The binder in this worked example covers a mostly helical face of its target, a SMODS and SLOG-associating 2TM effector domain-containing protein from the snail *Biomphalaria*. The sequence shown may be only one domain of it.

Target sequence: MTKSAVLAKRRASCATLEEFQEHALQEFDLLFAEMAFLCEREVVMHHHEASKYDRLGSRLDLTAKFIAGGAMLCFAVGAYKVKWDVMHLNTPFGFAALNGLVLAGLLEYLGRGSGMFWSTMRQKADNHKKALVQWQRLVEETHSYRIQLSDPRYEAMQYSKWFRKLVKAKEKATLLASVPVSTTSMFESPEAVISYKKDNHLTRGNQVLPRS

Three patches made up the covered surface. The first was a helix with greasy and acidic residues side by side, including Phe20, His23, Glu27, Phe28, Leu31, Glu34 and Phe37. The second ran from Glu155 to Lys170, where Met157 and Phe163 sat among the basic residues Lys161, Arg164 and Lys168. The third joined Pro190, Glu191, Ile194 and Lys198 to a loop holding Arg204 and Pro210.

The binder was a 93-residue minibinder, and its starting sequence was the first template.

Starting binder: DEEEREELRRRFLETLAEDDDDDYDDDDAEAMFELYFRARQAYRAAVASGGSVSSSSSVYKEYDGEYYYDEKAAESASDSPAALELREFATSL

Structure prediction before any mutation:
Amino acid sequence: MTKSAVLAKRRASCATLEEFQEHALQEFDLLFAEMAFLCEREVVMHHHEASKYDRLGSRLDLTAKFIAGGAMLCFAVGAYKVKWDVMHLNTPFGFAALNGLVLAGLLEYLGRGSGMFWSTMRQKADNHKKALVQWQRLVEETHSYRIQLSDPRYEAMQYSKWFRKLVKAKEKATLLASVPVSTTSMFESPEAVISYKKDNHLTRGNQVLPRS
Amino acid sequence: DEEEREELRRRFLETLAEDDDDDYDDDDAEAMFELYFRARQAYRAAVASGGSVSSSSSVYKEYDGEYYYDEKAAESASDSPAALELREFATSL
Repeated sequence: MTKSAVLAKRRASCATLEEFQEHALQEFDLLFAEMAFLCEREVVMHHHEASKYDRLGSRLDLTAKFIAGGAMLCFAVGAYKVKWDVMHLNTPFGFAALNGLVLAGLLEYLGRGSGMFWSTMRQKADNHKKALVQWQRLVEETHSYRIQLSDPRYEAMQYSKWFRKLVKAKEKATLLASVPVSTTSMFESPEAVISYKKDNHLTRGNQVLPRS
Repeated sequence: DEEEREELRRRFLETLAEDDDDDYDDDDAEAMFELYFRARQAYRAAVASGGSVSSSSSVYKEYDGEYYYDEKAAESASDSPAALELREFATSL
């Protein structure tokens, strides 16, 4: 083998290594883009679940307060009409006050149950909000690594280490709260995720782009 | 070539040792190098045959001025061996 052939072989080997590094850069950019979108979908799903439980809990609490207030008003009017410390059940107004008190008592009982359900709904909403925060942190971290891919100091080994770290963090975040199938089906389409983020004014991470 | 493999191995293990963030033992480091080397060899084979070396670009779509990764299309896409080996390097223990 001549010296010229040996030098040509070494130049080809060096060029091939640079080409592999560019190939690795392109493929890891796609991997980080996949991870970022998966994490963004989880953010959206948990936001939807948290909002669902917050609205349900708020409606239950408001309903209980409205009915309790109505019953208190009806009782106060009835009590004003009683000259002695005894309600008159045989008058139309006394009968309306009694019916109002019975209804208020029933709704107070349902309101106490509603208060228990409200506390449960609040807990579920809080769990999804905690999961949402962790998924949002993962979105931001993934985009940070993706930006660092353009730094020439790093190689495929560092890219792999960053991605493995993200995979482990994703596994931990998955255990925080579960999303029902109905919500998973709702956000199966990327268009649904993007539309939901726009409609709810959610912070958008870095745009997920194919490499040129 | 064994000379190239050993040079790549030395460089790879040097880079791994410089990073203080990780506690890889010798067996894990060798496993990571084997995956790295397999990915490199799959790339070289694909280039030599003139085949595809990259993941399918059709899995990215545009909606409302934004680009996104279409996971459903990606599940049905057929990736090249070079891309699959690199993905294995990225995700394996």

Structures and binding changes alike were computed by a model that scored predicted interfaces; nothing was measured.

## Trial 1: Leu16Phe, Asp19Gly, Arg44Gln, Ala90Leu

Engineered into the template, the Leu16Phe, Asp19Gly, Arg44Gln and Ala90Leu substitutions were predicted to loosen binding to the target, so the template stayed as it was. Binder Asp19, on helix 1, had formed a salt bridge with the target's Lys161; Gly19 touched nothing steadily. Phe16 still packed on Met157, and residue 44 made no steady contact before or after. On helix 4, Ala90 had packed on Phe28, while Leu90 reached Glu34, Met35, Leu38 and Phe163 in a different pose. The lost charge pair at Lys161 may have cost more than the larger side chain at 90 returned.

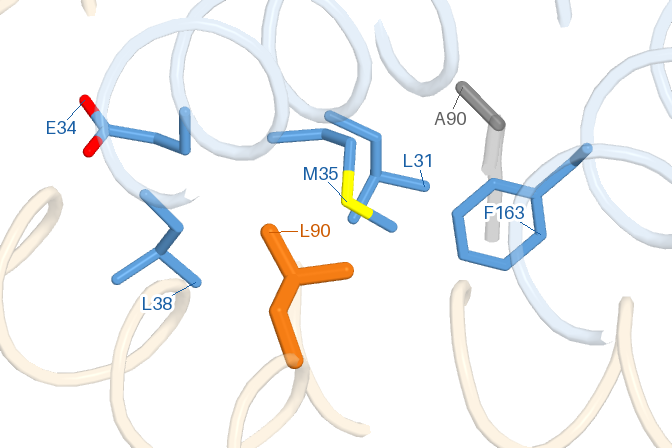
Close-up of Ala90Leu, with the old side chain in gray, the new one in orange and the target's Leu31, Glu34, Met35, Leu38 and Phe163 in blue, the old binder laid onto the new pose. Each close-up shows one of several predicted models, with close polar atoms joined by dashes; the description keeps to bonds found in a majority of the models.

## Trial 2: Phe12Glu, Asp22Glu, Tyr43Asp, Tyr63Lys

Under the Phe12Glu, Asp22Glu, Tyr43Asp and Tyr63Lys substitutions, predicted affinity for the target fell sharply, and the template was kept. In the template, Phe12 packed on Met157, Tyr43 lay against Glu19, Phe20 and His23, and Tyr63 packed on Glu191 and Ile194 while hydrogen-bonding to Ser195. Asp22 made only slight contact with Lys161. The model could not place the variant reliably, so its new contacts are unknown. One likely problem was Asp43, which would bring a negative charge to a site shared by greasy Phe20 and acidic Glu19.

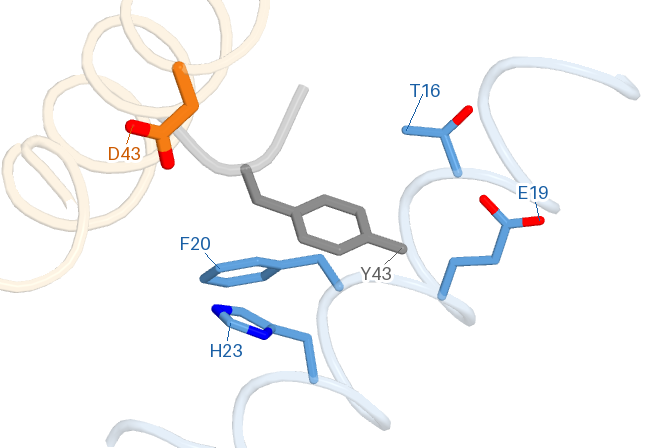
Close-up of Tyr43Asp with the target's Thr16, Glu19, Phe20 and His23, the variant laid onto the earlier design's pose.

## Trial 3: Glu4Lys, Asp64Tyr, Leu86Phe, Phe89Leu

When Glu4Lys, Asp64Tyr, Leu86Phe and Phe89Leu were modeled together, the complex was predicted to be strongly destabilized, and the template did not change. Asp64 had paired with the target's Lys198. Leu86 had packed on His23, Ala24, Glu27 and Phe28, and Phe89 on Phe28, Ala156 and Ser160, with a backbone hydrogen bond to Arg164. Glu4 had no steady contact to lose. No trustworthy pose emerged for the variant. Tyrosine at 64 carries no charge to offer Lys198, which may be part of the explanation.

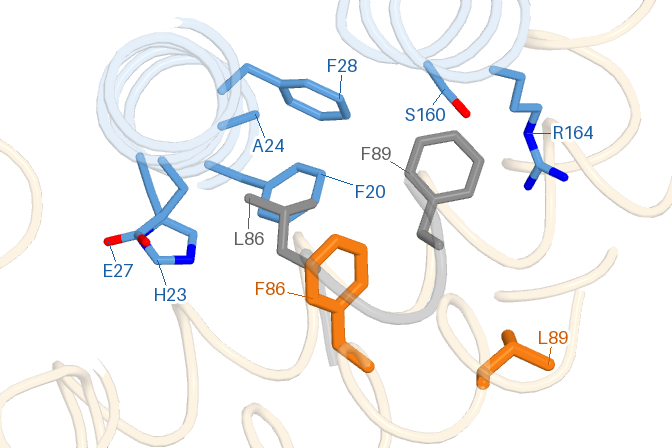
Close-up of Leu86Phe and Phe89Leu with the target's Phe20, His23, Ala24, Glu27, Phe28, Ser160 and Arg164, the variant laid onto the earlier design's pose.

## Trial 4: Thr15Trp, Tyr68Asp, Glu71Asp, Leu86Gly

Engineered into the template, the Thr15Trp, Tyr68Asp, Glu71Asp and Leu86Gly substitutions were predicted to loosen binding to the target by a wide margin, and none was carried forward. Thr15 had packed on Met157. Tyr68, on strand 2, had packed on Pro190 and Ile194 and hydrogen-bonded to Glu191, whereas Glu71 had only grazed Leu38 and Arg41. The variant's own contacts could not be modeled with confidence. Glycine has no side chain to replace Leu86 against His23, Ala24, Glu27 and Phe28, so a gap there probably contributed.

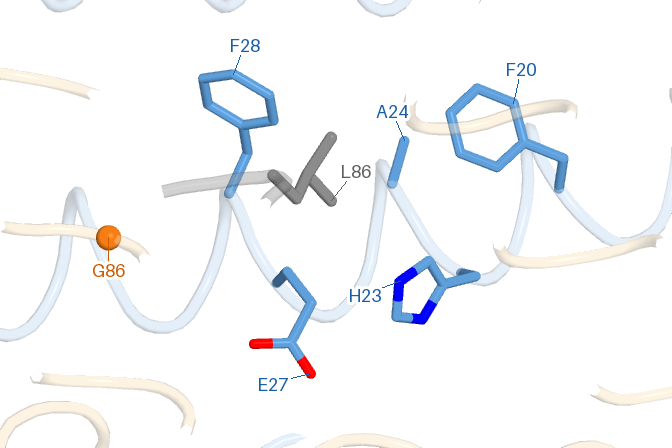
Close-up of Leu86Gly with the target's Phe20, His23, Ala24, Glu27 and Phe28, the variant laid onto the earlier design's pose.

## Trial 5: Leu16Met, Tyr36His, Tyr43Arg, Ala90Ser

Under the Leu16Met, Tyr36His, Tyr43Arg and Ala90Ser substitutions, predicted affinity for the target dropped heavily, leaving the template in place. Tyr36 and Tyr43, both on helix 2, had packed on the target's Phe20, and Tyr43 had also touched Glu19 and His23. Leu16 had covered Met157, and Ala90 had covered Phe28. Where the new side chains went is uncertain. Arginine at 43 gave up an aromatic ring beside Phe20, a plausible loss, though the trial cannot separate it from the other three.

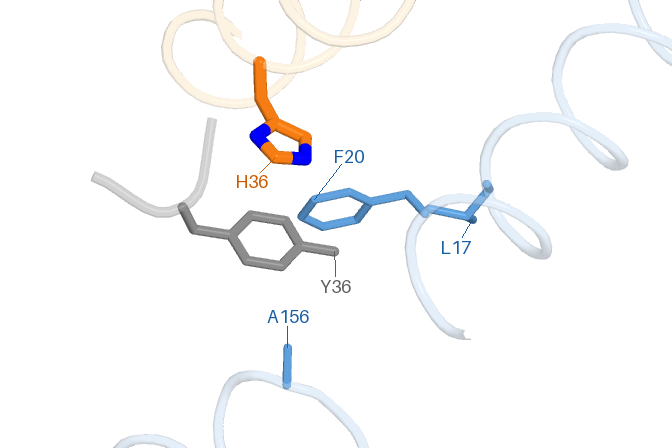
Close-up of Tyr36His with the target's Leu17, Phe20 and Ala156, the variant laid onto the earlier design's pose.

## Trial 6: Asp19Tyr, Arg40Leu, Val53Lys, Ala90Trp

When Asp19Tyr, Arg40Leu, Val53Lys and Ala90Trp were modeled together, the complex was predicted to be destabilized, and the template stood. Trp90 packed on Leu31, Glu34, Met35, Leu38 and Phe163, far more than Ala90 had touched. Leu40 kept the packing on Phe20, and residue 53 stayed at the fringe. Tyr19 gained a hydrogen bond to Glu155 and packing on Met157, but lost the salt bridge to Lys161. That missing charge pair may have outweighed the added contacts.

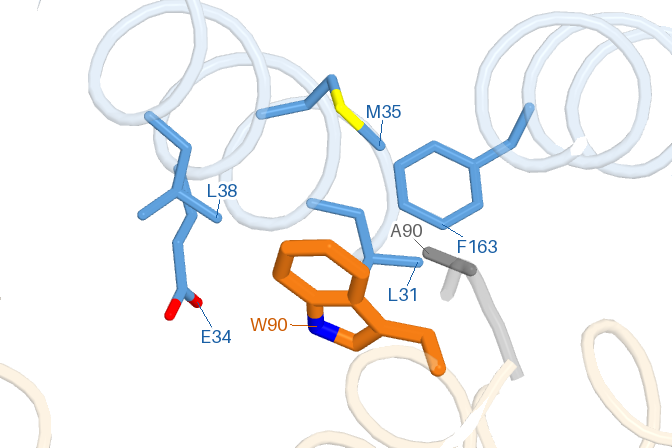
Close-up of Ala90Trp with the target's Leu31, Glu34, Met35, Leu38 and Phe163, the old binder laid onto the new pose.

## Trial 7: Tyr43Phe, Asp70Glu, Glu71Gln

Engineered into the template, the Tyr43Phe, Asp70Glu and Glu71Gln substitutions were predicted to loosen binding to the target severely, so the template was unchanged. Phe43 still packed on Phe20 and His23, losing only Glu19. Residue 70 made no steady contact in either version, and residue 71 made only marginal ones. The binder shifted, however, and Tyr60 and Tyr67 came off Pro210 while Tyr68 came off Pro190. These local changes do not explain so large a drop.

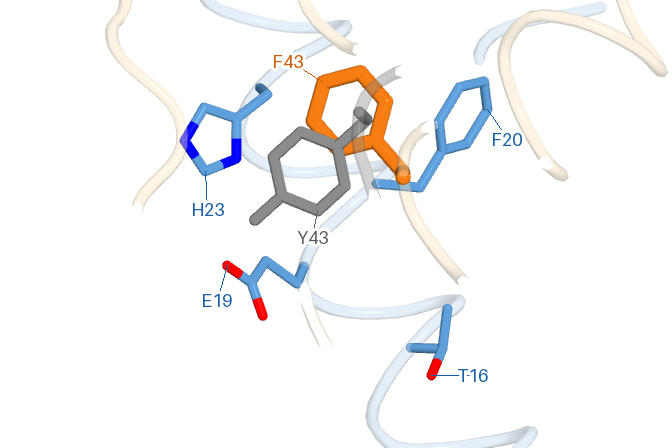
Close-up of Tyr43Phe with the target's Thr16, Glu19, Phe20 and His23.

## Trial 8: Tyr43Asn, Glu66Thr, Ser92Glu

Under the Tyr43Asn, Glu66Thr and Ser92Glu substitutions, predicted affinity for the target went down by a large amount, and the template was retained. Asn43 kept His23 but lost Glu19 and Phe20. Thr66 lost the salt bridge that Glu66, on strand 2, had made with Arg204, and Glu92 lost a backbone hydrogen bond to Arg164. The pose also shifted, breaking the salt bridge between Asp64 and Lys198. Small, polar asparagine was probably a poor stand-in for an aromatic ring against Phe20.

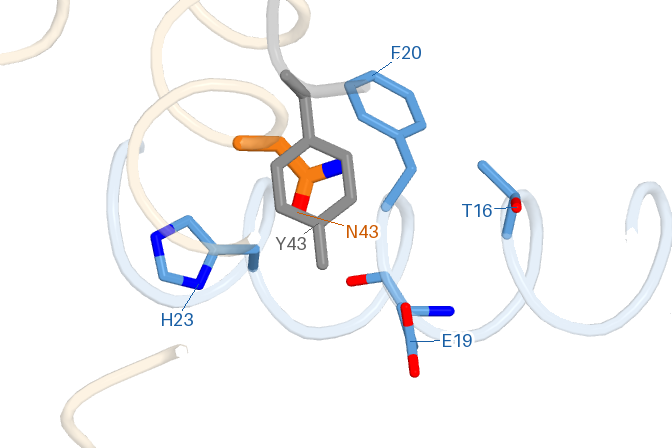
Close-up of Tyr43Asn with the target's Thr16, Glu19, Phe20 and His23.

## Trial 9: Leu16Met, Glu66Ala, Leu93Val

When Leu16Met, Glu66Ala and Leu93Val were modeled together, the complex was predicted to be destabilized, and the same template went forward. Ala66 packed on Phe37 but could not keep the salt bridge to Arg204. Met16 moved from Met157 to Lys161, and Val93 packed on Val167, where Leu93 had only brushed Arg164. With the binder shifted, Tyr60 lost Ala33 and Pro210. Removing the acid opposite Arg204 is a reasonable partial cause.

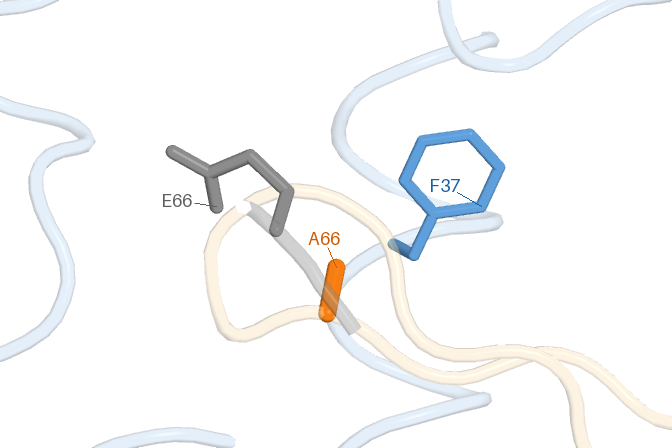
Close-up of Glu66Ala with the target's Phe37, the old binder laid onto the new pose.

## Trial 10: Leu16Ala, Tyr43Leu, Ala90Gly

Engineered into the template, the Leu16Ala, Tyr43Leu and Ala90Gly substitutions were predicted to loosen binding to the target greatly, and the template remained. Leu16 had packed on Met157, Tyr43 on Glu19, Phe20 and His23, and Ala90 on Phe28. The prediction gave no dependable picture of what replaced those contacts. All three side chains became smaller, so less of the target's greasy surface was probably filled.

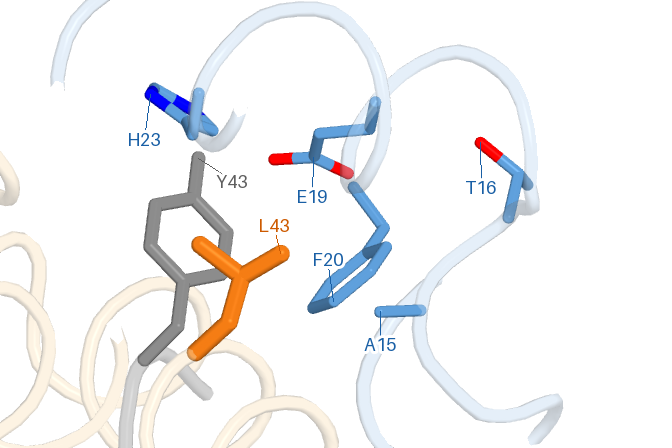
Close-up of Tyr43Leu with the target's Ala15, Thr16, Glu19, Phe20 and His23.

## Trial 11: Leu8Ile, Arg40Thr, Phe89Leu

Under the Leu8Ile, Arg40Thr and Phe89Leu substitutions, predicted affinity for the target went down, and the template held. Thr40 still packed on Phe20, and Leu8 had offered only a faint touch on Leu17. The clear change was at 89, on helix 4: Phe89 had packed on Phe28, Ala156 and Ser160 and formed a backbone hydrogen bond to Arg164, while Leu89 held none of these. Losing the larger aromatic side chain probably mattered.

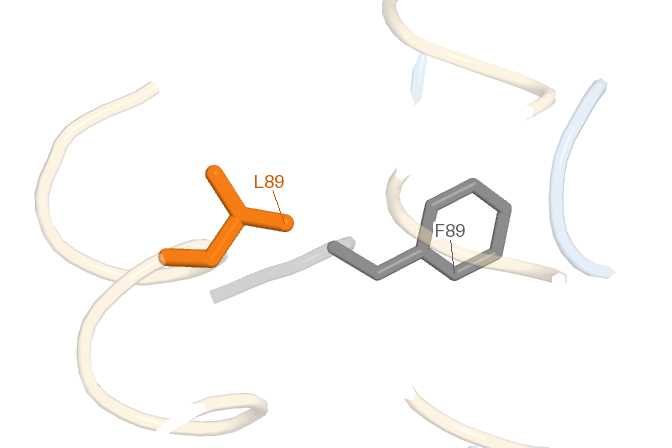
Close-up of Phe89Leu, the old binder laid onto the new pose, with no target residue close enough to be drawn.

## Trial 12: Thr15Lys, Tyr43Phe, Tyr69Phe

When Thr15Lys, Tyr43Phe and Tyr69Phe were modeled together, the complex was predicted to be stabilized, and this variant became the new template. Lys15 kept the packing on Met157 and added a salt bridge to Glu155. Phe43 retained Glu19, Phe20 and His23 and gained Thr16. Phe69, on strand 2, gave up a hydrogen bond to Glu34 but packed on Ala33, Glu34 and Phe37. The new charge pair at Glu155 is a likely contributor, though the three substitutions were not separated.

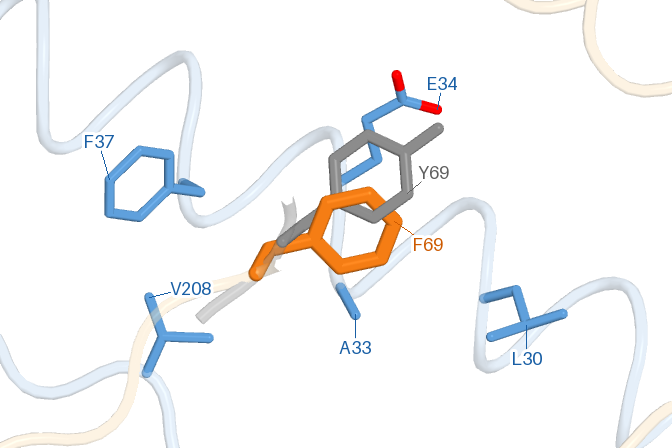
Close-up of Tyr69Phe with the target's Leu30, Ala33, Glu34, Phe37 and Val208.

## Trial 13: Glu6Ala, Lys15Thr, Val53Pro, Phe69Tyr

Engineered into the new template, the Glu6Ala, Lys15Thr, Val53Pro and Phe69Tyr substitutions were predicted to loosen binding to the target, so the trial 12 design was kept. Two of them restored starting residues. Thr15 held Met157 but lost the salt bridge to Glu155, and Tyr69 lost its packing on Phe37. Pro53 made weaker contact near His23 than Val53 had, and residue 6 touched nothing steadily. In the shifted pose, Asp28 also lost its salt bridge to Arg164. Losing the positive charge opposite Glu155 fits the result.

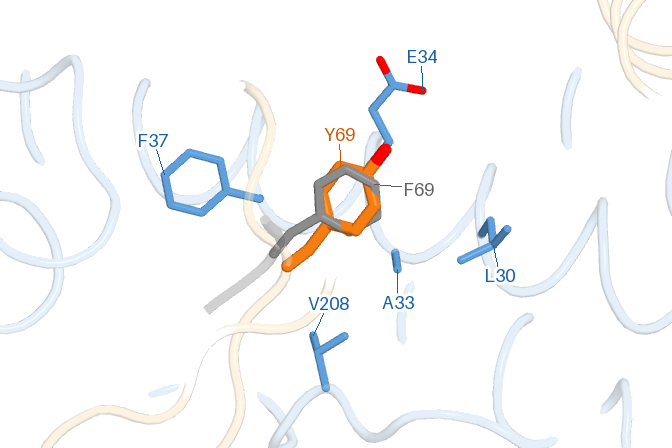
Close-up of Phe69Tyr with the target's Leu30, Ala33, Glu34, Phe37 and Val208.

## Trial 14: Val53Pro, Ser54Pro, Ala83Ser, Thr91Met

Under the Val53Pro, Ser54Pro, Ala83Ser and Thr91Met substitutions, predicted affinity for the target went up, and all four entered the template. Pro53 kept the packing on His23 and Gln26, and Pro54 packed on Leu30. On helix 4, Ser83 formed a hydrogen bond to Glu27, and Met91 packed on Leu31, Glu34 and Phe163, where Thr91 had barely met Glu34. A salt bridge between Asp21 and Lys161 was lost. The longer, greasier side chain at 91 probably helped, but its share is unknown.

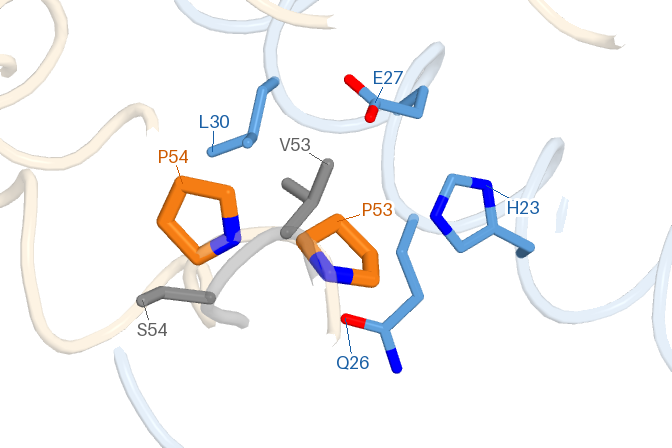
Close-up of Val53Pro and Ser54Pro with the target's His23, Gln26, Glu27 and Leu30.

## Trial 15: Leu16Tyr, Asp19Tyr, Ala90Phe

When Leu16Tyr, Asp19Tyr and Ala90Phe were modeled together, the complex was predicted to be strongly destabilized, and the trial 14 template stayed. There, Leu16 packed on Met157 and Lys161, Asp19 formed a salt bridge with Lys161, and Ala90 packed on Leu31 and Phe163. The variant's pose was too uncertain to read. Three bulkier side chains at once may have been hard to fit into an interface already closely packed.

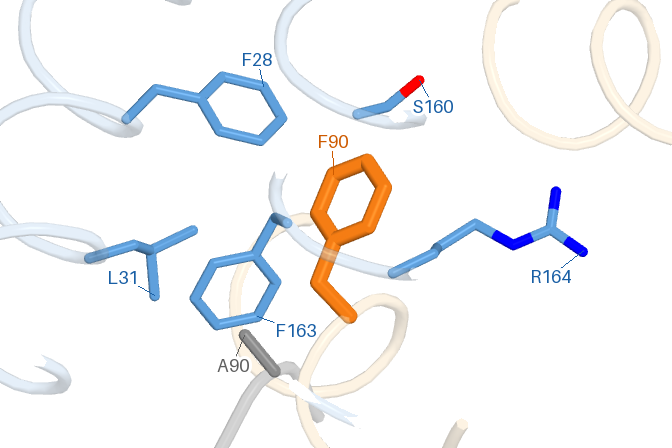
Close-up of Ala90Phe with the target's Phe28, Leu31, Ser160, Phe163 and Arg164.

## Trial 16: Asp19Asn, Tyr68Trp, Ala90Met

Engineered into the template, the Asp19Asn, Tyr68Trp and Ala90Met substitutions were predicted to loosen binding to the target markedly, and the template was not altered. Asn19 lost the salt bridge to Lys161 and only skimmed Met157. Trp68 kept Ile194 and gained Glu40 and Lys197, but lost Pro190 and the hydrogen bond to Glu191. Met90 added Glu34 to its earlier contacts. Elsewhere, Glu66 lost its salt bridge with Arg204. Asparagine is neutral, so it could not replace the charge of Asp19.

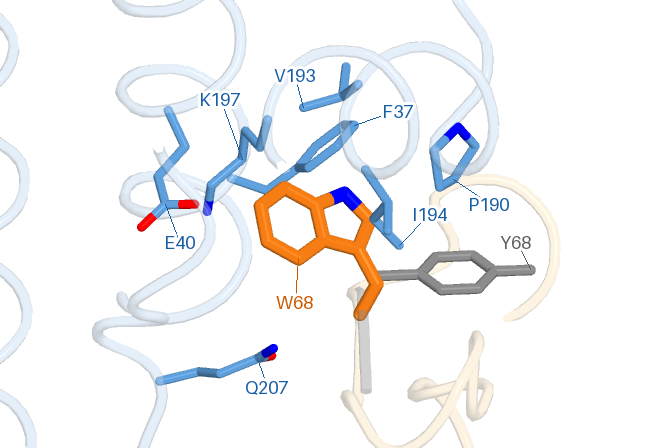
Close-up of Tyr68Trp with the target's Phe37, Glu40, Pro190, Val193, Ile194, Lys197 and Gln207.

## The final design

The best design overall was the trial 14 template, which combined the substitutions of trials 12 and 14. Its binding was predicted to be far stronger than that of the starting binder.

Final binder: DEEEREELRRRFLEKLAEDDDDDYDDDDAEAMFELYFRARQAFRAAVASGGSPPSSSSVYKEYDGEYYFDEKAAESASDSPASLELREFAMSL

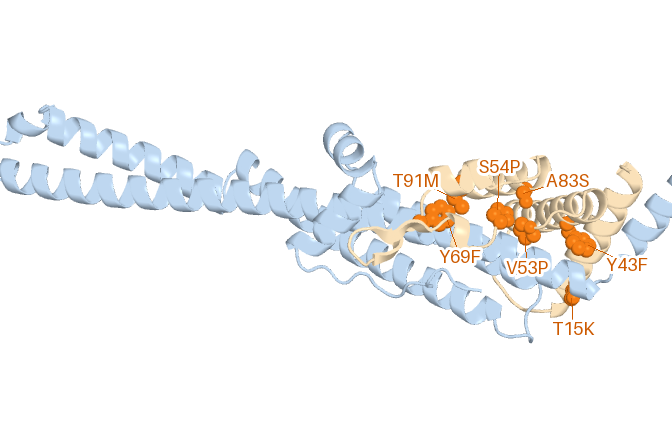
The whole final complex, with the target in pale blue, the binder in pale orange and the side chains that differ from the start as orange spheres.

## What this target wants from a binder

The predictions favor charges that answer the target's own. Acids suit position 19, opposite Lys161, and position 66, opposite Arg204; every replacement tried at either accompanied a loss. Asp64 opposite Lys198 follows the same logic on thinner evidence. Lysine suits position 15, opposite Glu155.

Greasy and aromatic side chains carry much of the rest. Position 43 favors an aromatic ring against Phe20: Asp, Arg, Asn and Leu all appeared in losing trials, while Phe appeared in one losing trial and one winning one. Phe69 suits the patch around Ala33 and Phe37, and Met91 the one around Leu31 and Phe163. Leucine at 16 and 86 and tyrosine at 68 were never replaced without a predicted loss. Leucine at 89 lost twice, although Phe89 makes no steady contact in the final design.

Things to avoid are acids near Glu19, neutral residues opposite Lys161 or Arg204, and changes to Ala90, where smaller and larger side chains alike came with losses. More contacts did not guarantee a better prediction. Because substitutions were always made in groups, each of these lessons is a lead to test singly, not a settled rule.